Designing a minibinder against a cupin domain protein

The target is the (S)-ureidoglycine aminohydrolase cupin domain-containing protein from unclassified Microbacteriaceae, or possibly one domain of it.

Target sequence: MTDLMVDALSQQLTFEPVPANQVVEGSPLTGLFEVDTSPAGQWGVWEMTPGAMRDVEDDEYCVVIAGRGSVERQVMGEQVIHELSPGVVLRLVEGEHTIWRVSESLRKVYWVPQS

Starting minibinder: HLTPLEKTIEKVQLTENGVKIVEAWDKKEITRHQALKKLLKIIQRIVQLGDEEAGYSVLRVEKKLAADPTPANIKARMEQGRETKKQVIKNYQ

The predicted pose of the binder on its target:
């Protein structure tokens, strides 16, 4: 059983470079600490350092807890850009193509629901 | 509506896909977060197909990648997963 409480703002993460095929700008890193997972779902803390990356998303809910940036996605065939700052809550949907642009290291708590 | 044969084929494919996901991360093609989310979908589908043992086998790989992402540890779990796939195929025969 994992701990019942995690301080997401101070949790140390393991960082790796964004794969070259996903880099849009700069040399961003992503960091991750998975708090728990089971067939019922998965959750943890994620961070991206300044730069830009593209992604093809899987289902996820997340709340930004630190940093600044934006995420670009398509809504009904139109490009939409969401500004990111602490308190922003996002739902990411499987299959959507996104571009994340980070100006101040962006940290989020995420969870992946039971499918 | 899946037959037992179709469920077995899908489970074999899901197990193979799990190995490919870990290999993609090891080759720097996807991030760890991306790999862990993809493994979760595989786990959930295998359990949905009624094979909790195979699902928990993939979950052990996912937890290893999450906790201690060293290539040697991941490679060992990948090989165990390939053996599970072979056994699923043989059990169908």
């Amino acid at each position: 059983m994992t701990d019942l409480m995690v301080d997401a703002l101070s949790q140390q993460l393991t960082f790796e470079p964004v794969p070259a095929n996903q880099v849009v700008e700069g040399s961003p890193l992503t960091g991750l600490f998975e708090v728990d997972t089971s067939p019922a779902g998965q959750w943890g803390v994620w961070e991206m350092t300044p730069g830009a990356m593209r992604d093809v998303e899987d289902d996820e809910y997340c709340v930004v807890i630190a940093g600044r940036g934006s995420v670009e996605r398509q809504v009904m065939g139109e490009q939409v850009i969401h500004e990111l700052s602490p308190g922003v809550v996002l739902r990411l949907v499987e299959g959507e193509h996104t571009i994340w642009r980070v100006s101040e290291s962006l940290r989020k708590v995420y969870w992946v629901p039971q499918s | 509506h899946l037959t037992p044969l179709e469920k077995t084929i899908e489970k074999v494919q899901l197990t193979e896909n799990g190995v490919k996901i870990v290999e993609a991360w090891d080759k720097k093609e996807i991030t760890r977060h991306q790999a862990l989310k993809k493994l979760l979908k595989i786990i959930q589908r295998i359990v949905q197909l009624g094979d909790e043992e195979a699902g928990y086998s993939v979950l052990r790989v996912e937890k290893k990648l999450a906790a201690d992402p060293t290539p040697a540890n991941i490679k060992a779990r990948m090989e165990q997963g390939r053996e599970t796939k072979k056994q699923v195929i043989k059990n169908y025969q």

Every structure and outcome here is a computed prediction, not a laboratory measurement.

1. Arginine in place of Glu62, in binder helix 3: predicted binding deteriorates sharply versus the parent, the best design so far (here, the starting one). Glu62 rests against target Thr37 and hydrogen-bonds to target Gln42, but lies near the like charge of target Glu34. Arginine turns that repulsion into a salt bridge and keeps the Gln42 bond. However, binder Leu36, Leu59 and Lys63 lose contacts with target Gln42, Ser38 and Thr37, respectively, suggesting that the longer side chain unsettles its neighbors.

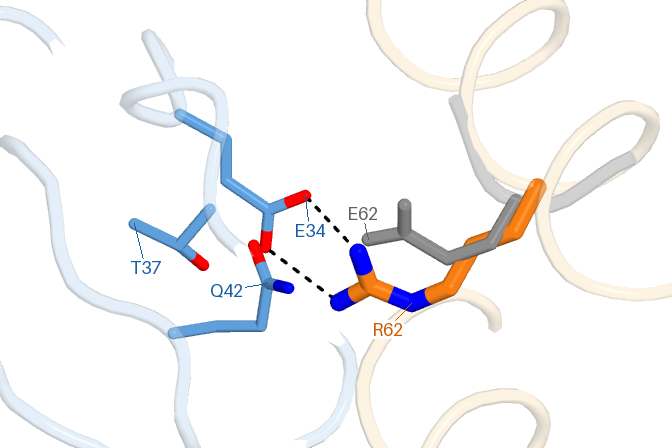
Arginine in place of Glu62 near target Glu34, Thr37 and Gln42, with the old side chain gray, the new one orange and target residues blue. Throughout, dashed lines are the polar contacts of just the one model drawn; only those that persist from model to model count as bonds in the text.

2. Next to the parent, the variant with aspartate in place of Lys38, in binder helix 2, is predicted to bind far worse. Lys38 forms a salt bridge with Asp58 in a target loop, whereas the variant cannot be placed reliably on the target. Reversing the charge probably replaces attraction with repulsion.

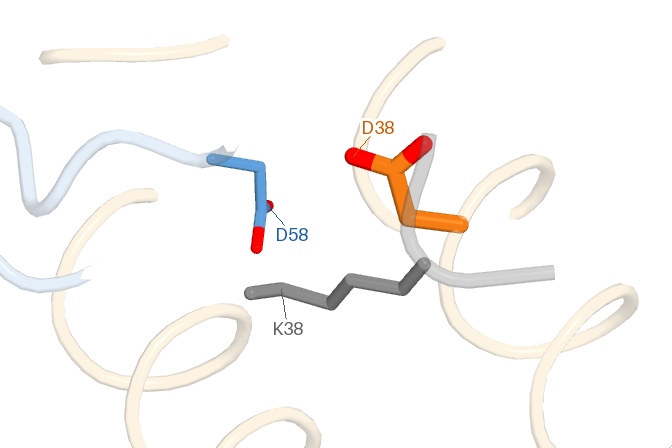
Aspartate in place of Lys38, overlaid on the parent's pose beside target Asp58.

3. Once valine is introduced in place of His33, in binder helix 2, the modelled interaction weakens greatly. Histidine nestles against target Leu32, Trp46 and Tyr110 while hydrogen-bonding to target Glu60. The variant has no dependable binding geometry. Valine is short and lacks both a ring and a polar group, so it likely fails at both jobs.

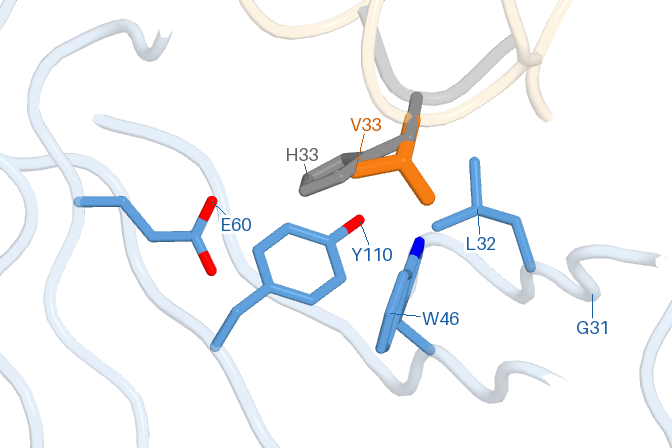
Valine in place of His33, overlaid on the parent's pose near target Leu32, Trp46, Glu60 and Tyr110.

4. With leucine in place of Lys63, in binder helix 3, the predicted grip on the target loosens drastically. Lys63 makes a salt bridge with target Asp36, lies along target Thr37 and hydrogen-bonds to that residue's backbone. The variant's position is uncertain, but leucine could supply only the nonpolar part of these contacts, which suggests that the charged tip matters.

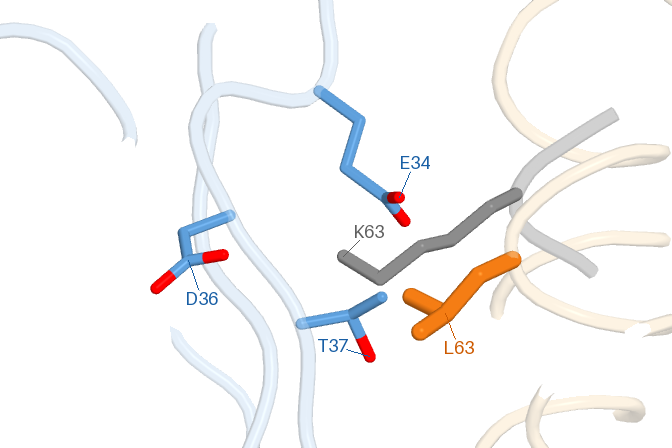
Leucine in place of Lys63, overlaid on the parent's pose near target Glu34, Asp36 and Thr37.

5. Lysine in place of Leu59, in binder helix 3: expected binding falls far below the parent's. Leucine covers target Thr37 and Ser38, and no convincing complex emerges with lysine. A plausible reason is that a charged group is costly to bury against these uncharged residues, even on a target with many acidic side chains.

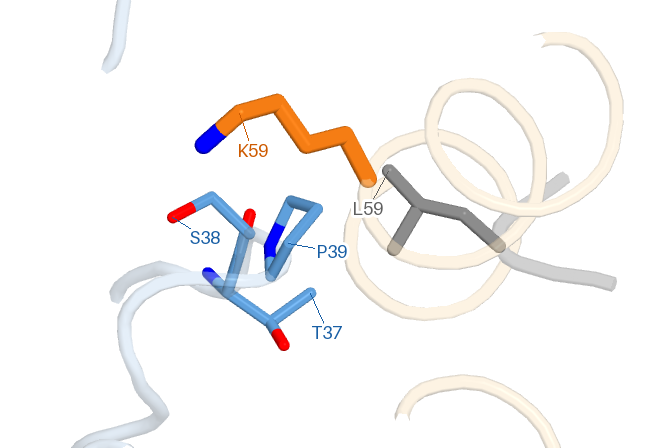
Lysine in place of Leu59, overlaid on the parent's pose near target Thr37, Ser38 and Pro39.

6. Compared with the parent, the variant with asparagine in place of Lys41, in binder helix 2, binds much worse in the prediction. Lys41 leans on target Asp58 and forms salt bridges with target Asp59 and Glu94. The variant finds no well-defined position. Although polar, asparagine probably lacks the reach and charge to engage these acidic loops.

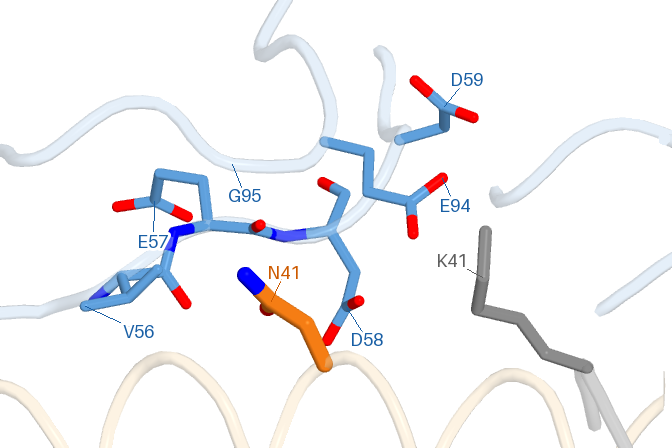
Asparagine in place of Lys41, overlaid on the parent's pose near target Asp58, Asp59 and Glu94.

7. When histidine goes in place of Trp25, in binder helix 1, the computed interaction weakens severely. Tryptophan donates a hydrogen bond to target Glu16, while the variant's binding arrangement remains unresolved. Histidine can also donate such a bond, but its smaller ring may not carry the donor far enough.

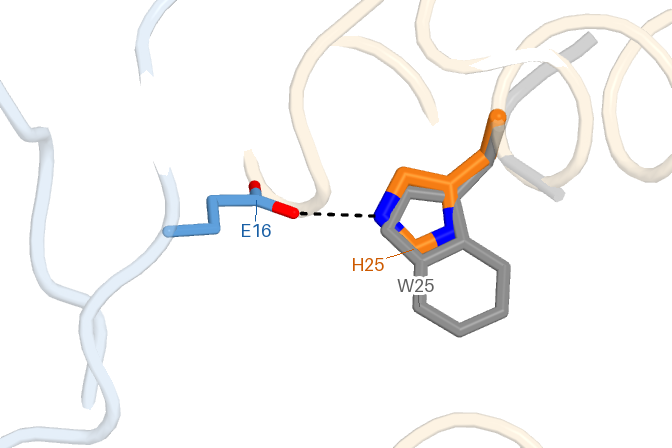
Histidine in place of Trp25, beside target Glu16.

8. The predicted grip loosens with glycine in place of Leu36, in binder helix 2. Leucine's backbone hydrogen-bonds to target Gln42, whereas glycine only grazes target Glu34 and Gln42. Binder Arg32 gains a salt bridge with Glu34 but loses its bond to the backbone of target Leu32, and binder Lys63 no longer lies along target Thr37. Leucine may help seat the helix, something flexible glycine would do poorly.

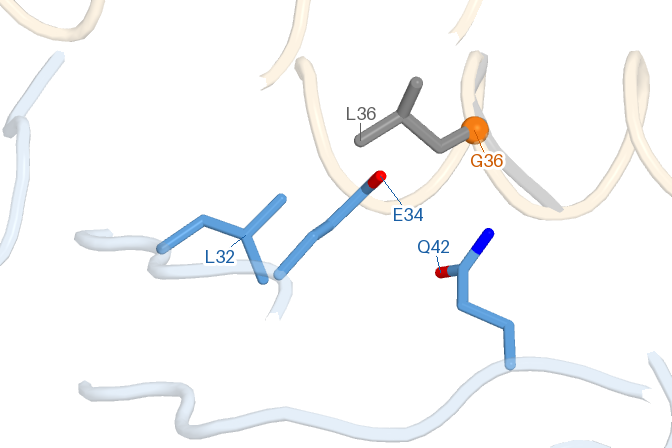
Glycine in place of Leu36, near target Leu32, Glu34 and Gln42.

9. Methionine in place of Leu36: modelled binding declines versus the parent. The backbone bond to target Gln42 survives, and methionine adds contact with target Leu32 and Glu34. Binder Arg32, Glu62 and Lys63 also gain interactions, but binder His33 loses its hydrogen bond to target Glu60, and binder Leu59 parts from target Ser38. The additions apparently do not repay the disturbance to the existing fit.

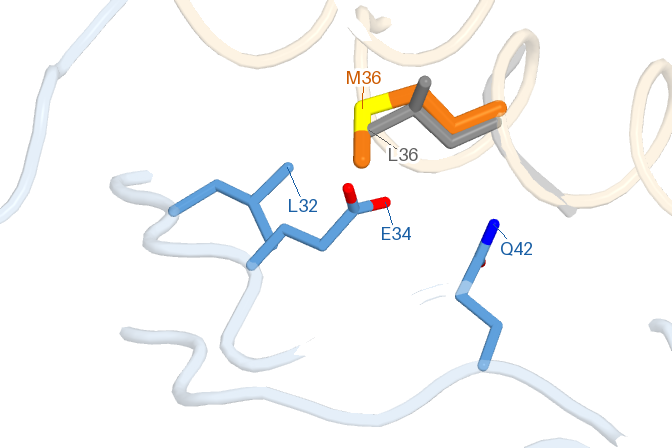
Methionine in place of Leu36, near target Leu32, Glu34 and Gln42.

10. Set against the parent, the variant with histidine in place of Ile30, in the binder loop before helix 2, is expected to bind far worse. Isoleucine only brushes target Pro19 and Gln22, yet the variant has no reliable placement. So little contact does not explain the loss. Ile30 may instead support the loop, where binder Glu29 and Thr31 meet the same target residues.

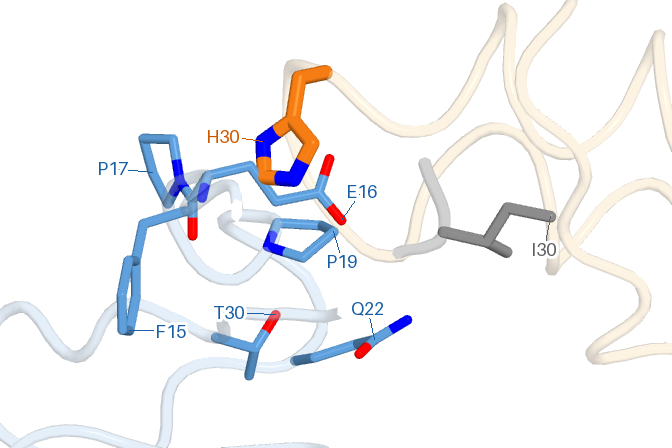
Histidine in place of Ile30, overlaid on the parent's pose near target Pro19 and Gln22.

11. With threonine introduced in place of Leu40, in binder helix 2, the predicted interaction weakens. Leucine fits against target Gly41, Gln42 and Val112. Threonine keeps the first two and adds a hydrogen bond to Gln42, but misses Val112. Binder Lys37 gains contact with target Glu60, while binder His33 loses its bond to it and binder Lys63 loses its polar links to target Asp36 and Thr37. Nonpolar bulk seems more useful here than an extra hydrogen bond.

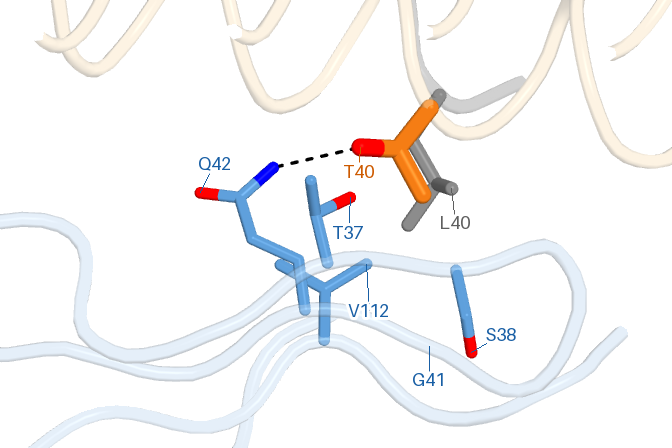
Threonine in place of Leu40, near target Gly41, Gln42 and Val112.

12. The computed grip of the variant with valine in place of Lys63 loosens greatly. As with leucine, no trustworthy complex results. Valine's side chain can reproduce neither the salt bridge to target Asp36 nor the hydrogen bond to the backbone of target Thr37. Two different nonpolar shapes fare alike, supporting the inference that this position needs a positive hydrogen-bond donor.

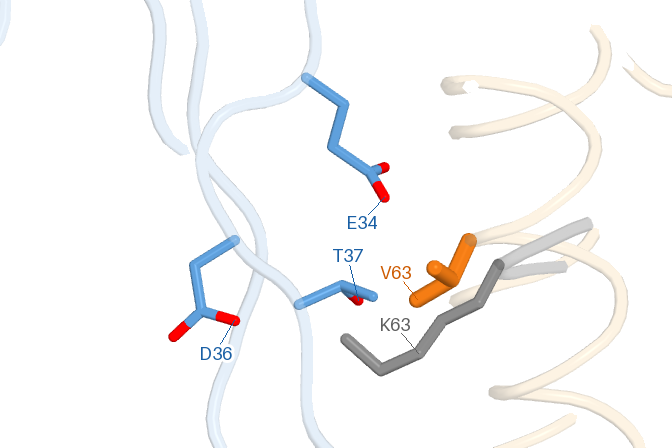
Valine in place of Lys63, overlaid on the parent's pose near target Glu34, Asp36 and Thr37.

13. Tyrosine in place of Trp25: predicted binding improves over the parent. Tyrosine keeps the hydrogen bond to target Glu16 and also settles against that residue. Its hydroxyl sits at the far end of the ring, so it plausibly offers reach that histidine lacks and a closer fit than tryptophan. The mutation is carried forward, and this variant becomes the parent.

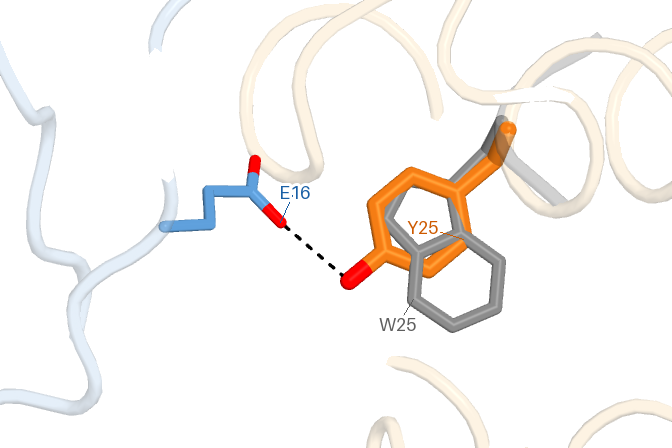
Tyrosine in place of Trp25, beside target Glu16.

14. Next to the new parent, the variant with leucine in place of Lys41 is predicted to bind far worse. In this parent, Lys41 forms a salt bridge with target Glu94, and without the lysine the binder's placement becomes uncertain. Asparagine and leucine differ in polarity, but both are neutral and shorter than lysine, pointing to a need for a long, positive side chain.

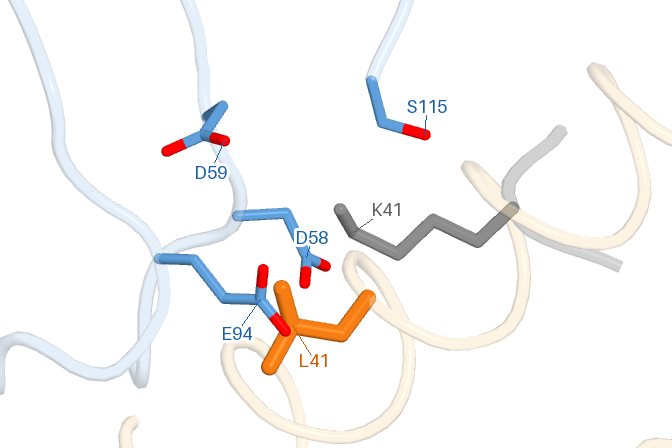
Leucine in place of Lys41, overlaid on the parent's pose near target Asp58, Asp59 and Glu94.

15. Once tyrosine stands in place of Leu36, the modelled interaction weakens sharply. The backbone bond to target Gln42 remains, and the ring meets target Leu32. Binder Arg32 trades its bond to the Leu32 backbone for contacts with target Thr14 and Glu16. Binder Tyr25 loses its close fit against Glu16, and binder Lys37 its salt bridge with target Glu57. The ring is probably too bulky to leave its neighbors in position.

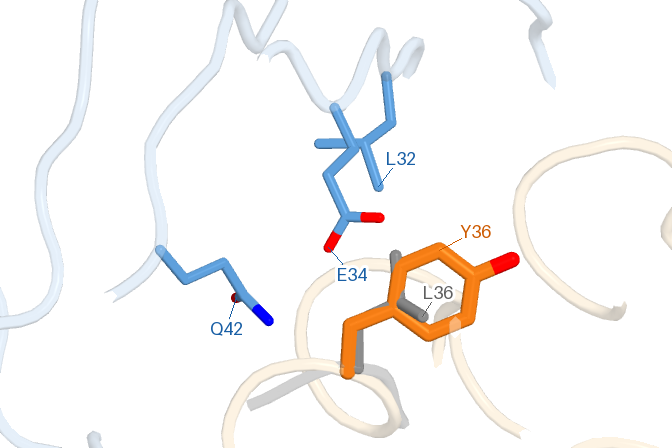
Tyrosine in place of Leu36, near target Leu32, Glu34 and Gln42.

16. The expected grip loosens with arginine in place of Glu62, now on the Tyr25 parent. Arginine again pairs with target Glu34, this time hydrogen-bonding to target Thr37 instead of Gln42. Binder Lys41 gains a salt bridge with target Asp59, but binder Leu36, Lys37 and Val47 lose contacts with target Gln42, Glu57 and Pro39, respectively. Both arginine variants lose the Leu36 backbone bond, suggesting crowding around Gln42.

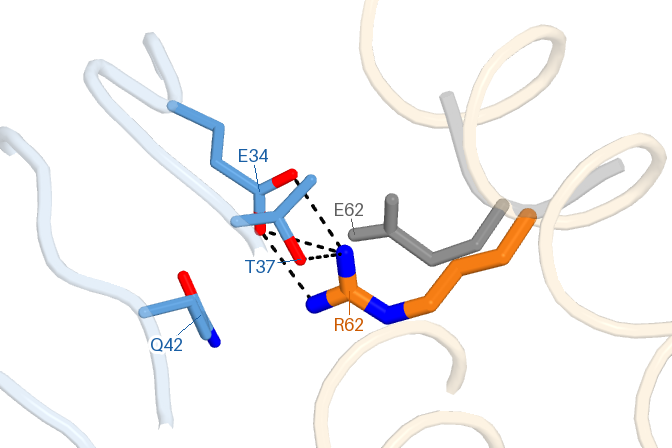
Arginine in place of Glu62, near target Glu34, Thr37 and Gln42.

17. Glutamate in place of Leu36: computed binding deteriorates versus the parent. The backbone bond to target Gln42 persists, but the new negative charge lies near target Glu34, and repulsion is the likely cost. Taken with glycine, methionine and tyrosine, this suggests that leucine's size, shape and neutrality together suit the site.

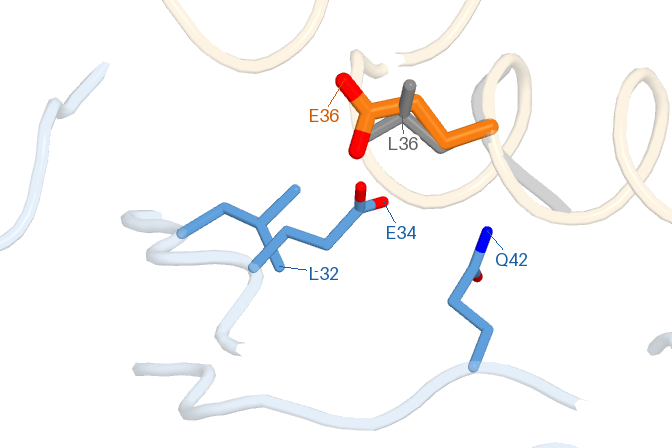
Glutamate in place of Leu36, near target Leu32, Glu34 and Gln42.

18. Relative to the parent, the variant with leucine in place of Ala76, in binder helix 4, is predicted to bind better. Neither residue makes lasting contact with the target, so the contacts do not explain the gain. Leucine might improve the binder's internal packing and steady its binding helices, but that is conjecture. The mutation is kept.

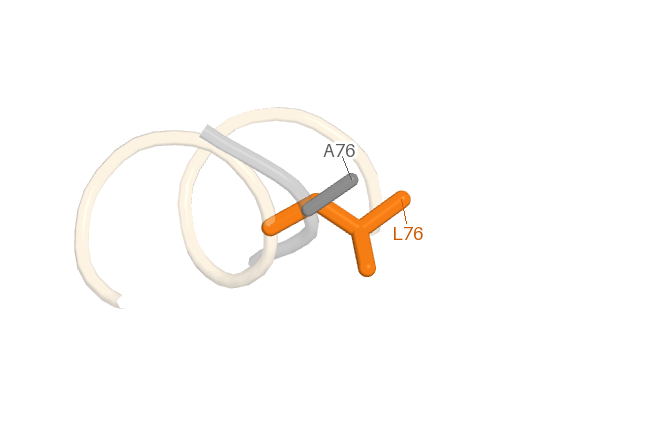
Leucine in place of Ala76, with no target residue close enough to be drawn.

The best design overall carries tyrosine in place of Trp25 and leucine in place of Ala76. It is predicted to bind far better than the starting design, and its interface is modelled with confidence.

Final sequence: HLTPLEKTIEKVQLTENGVKIVEAYDKKEITRHQALKKLLKIIQRIVQLGDEEAGYSVLRVEKKLAADPTPANIKLRMEQGRETKKQVIKNYQ

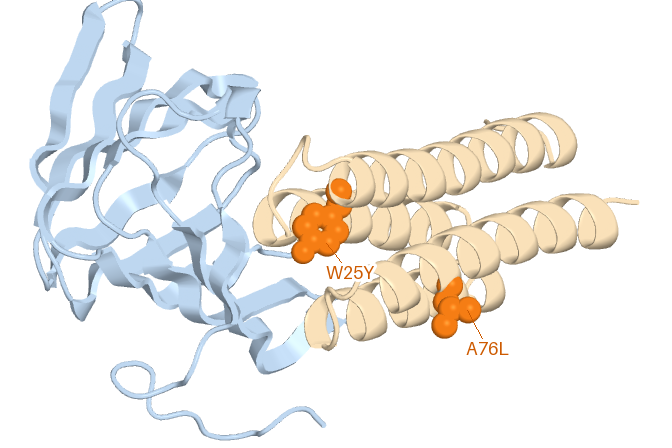
The final complex, with the target pale blue, the binder pale orange, and the Tyr25 and Leu76 side chains as orange spheres.

The predictions favor a binder that meets this target's acidic residues with well-placed positive charges, mainly from helices 2 and 3. In the final complex, binder Lys38 pairs with target Asp58, binder Lys41 with Asp58 and Glu94, and binder Lys63 with Asp36. They also favor rings bearing hydrogen-bond donors: binder Tyr25 at target Glu16, and binder His33 against target Leu32, Trp46 and Tyr110, bonded to Glu60.

Leucine is preferred at binder position 40, against target Gly41, Gln42 and Val112, at 59, over target Thr37 and Ser38, and at 36, beside target Gln42. Binder Ile30 and Leu76 seem to help indirectly. Binder Arg32, Gln34 and Lys37 add polar contacts, and binder Ile43, Gln44, Val47 and Tyr56 surround target Pro39, though none of these was varied.

The predictions argue against removing the positive charges at binder positions 38, 41 and 63, shrinking the side chains at 25, 33 and 40, or putting a charge at 36 or 59. They also disfavor a large ring at 36 and arginine at 62, where the new contacts come at the expense of the surrounding fit.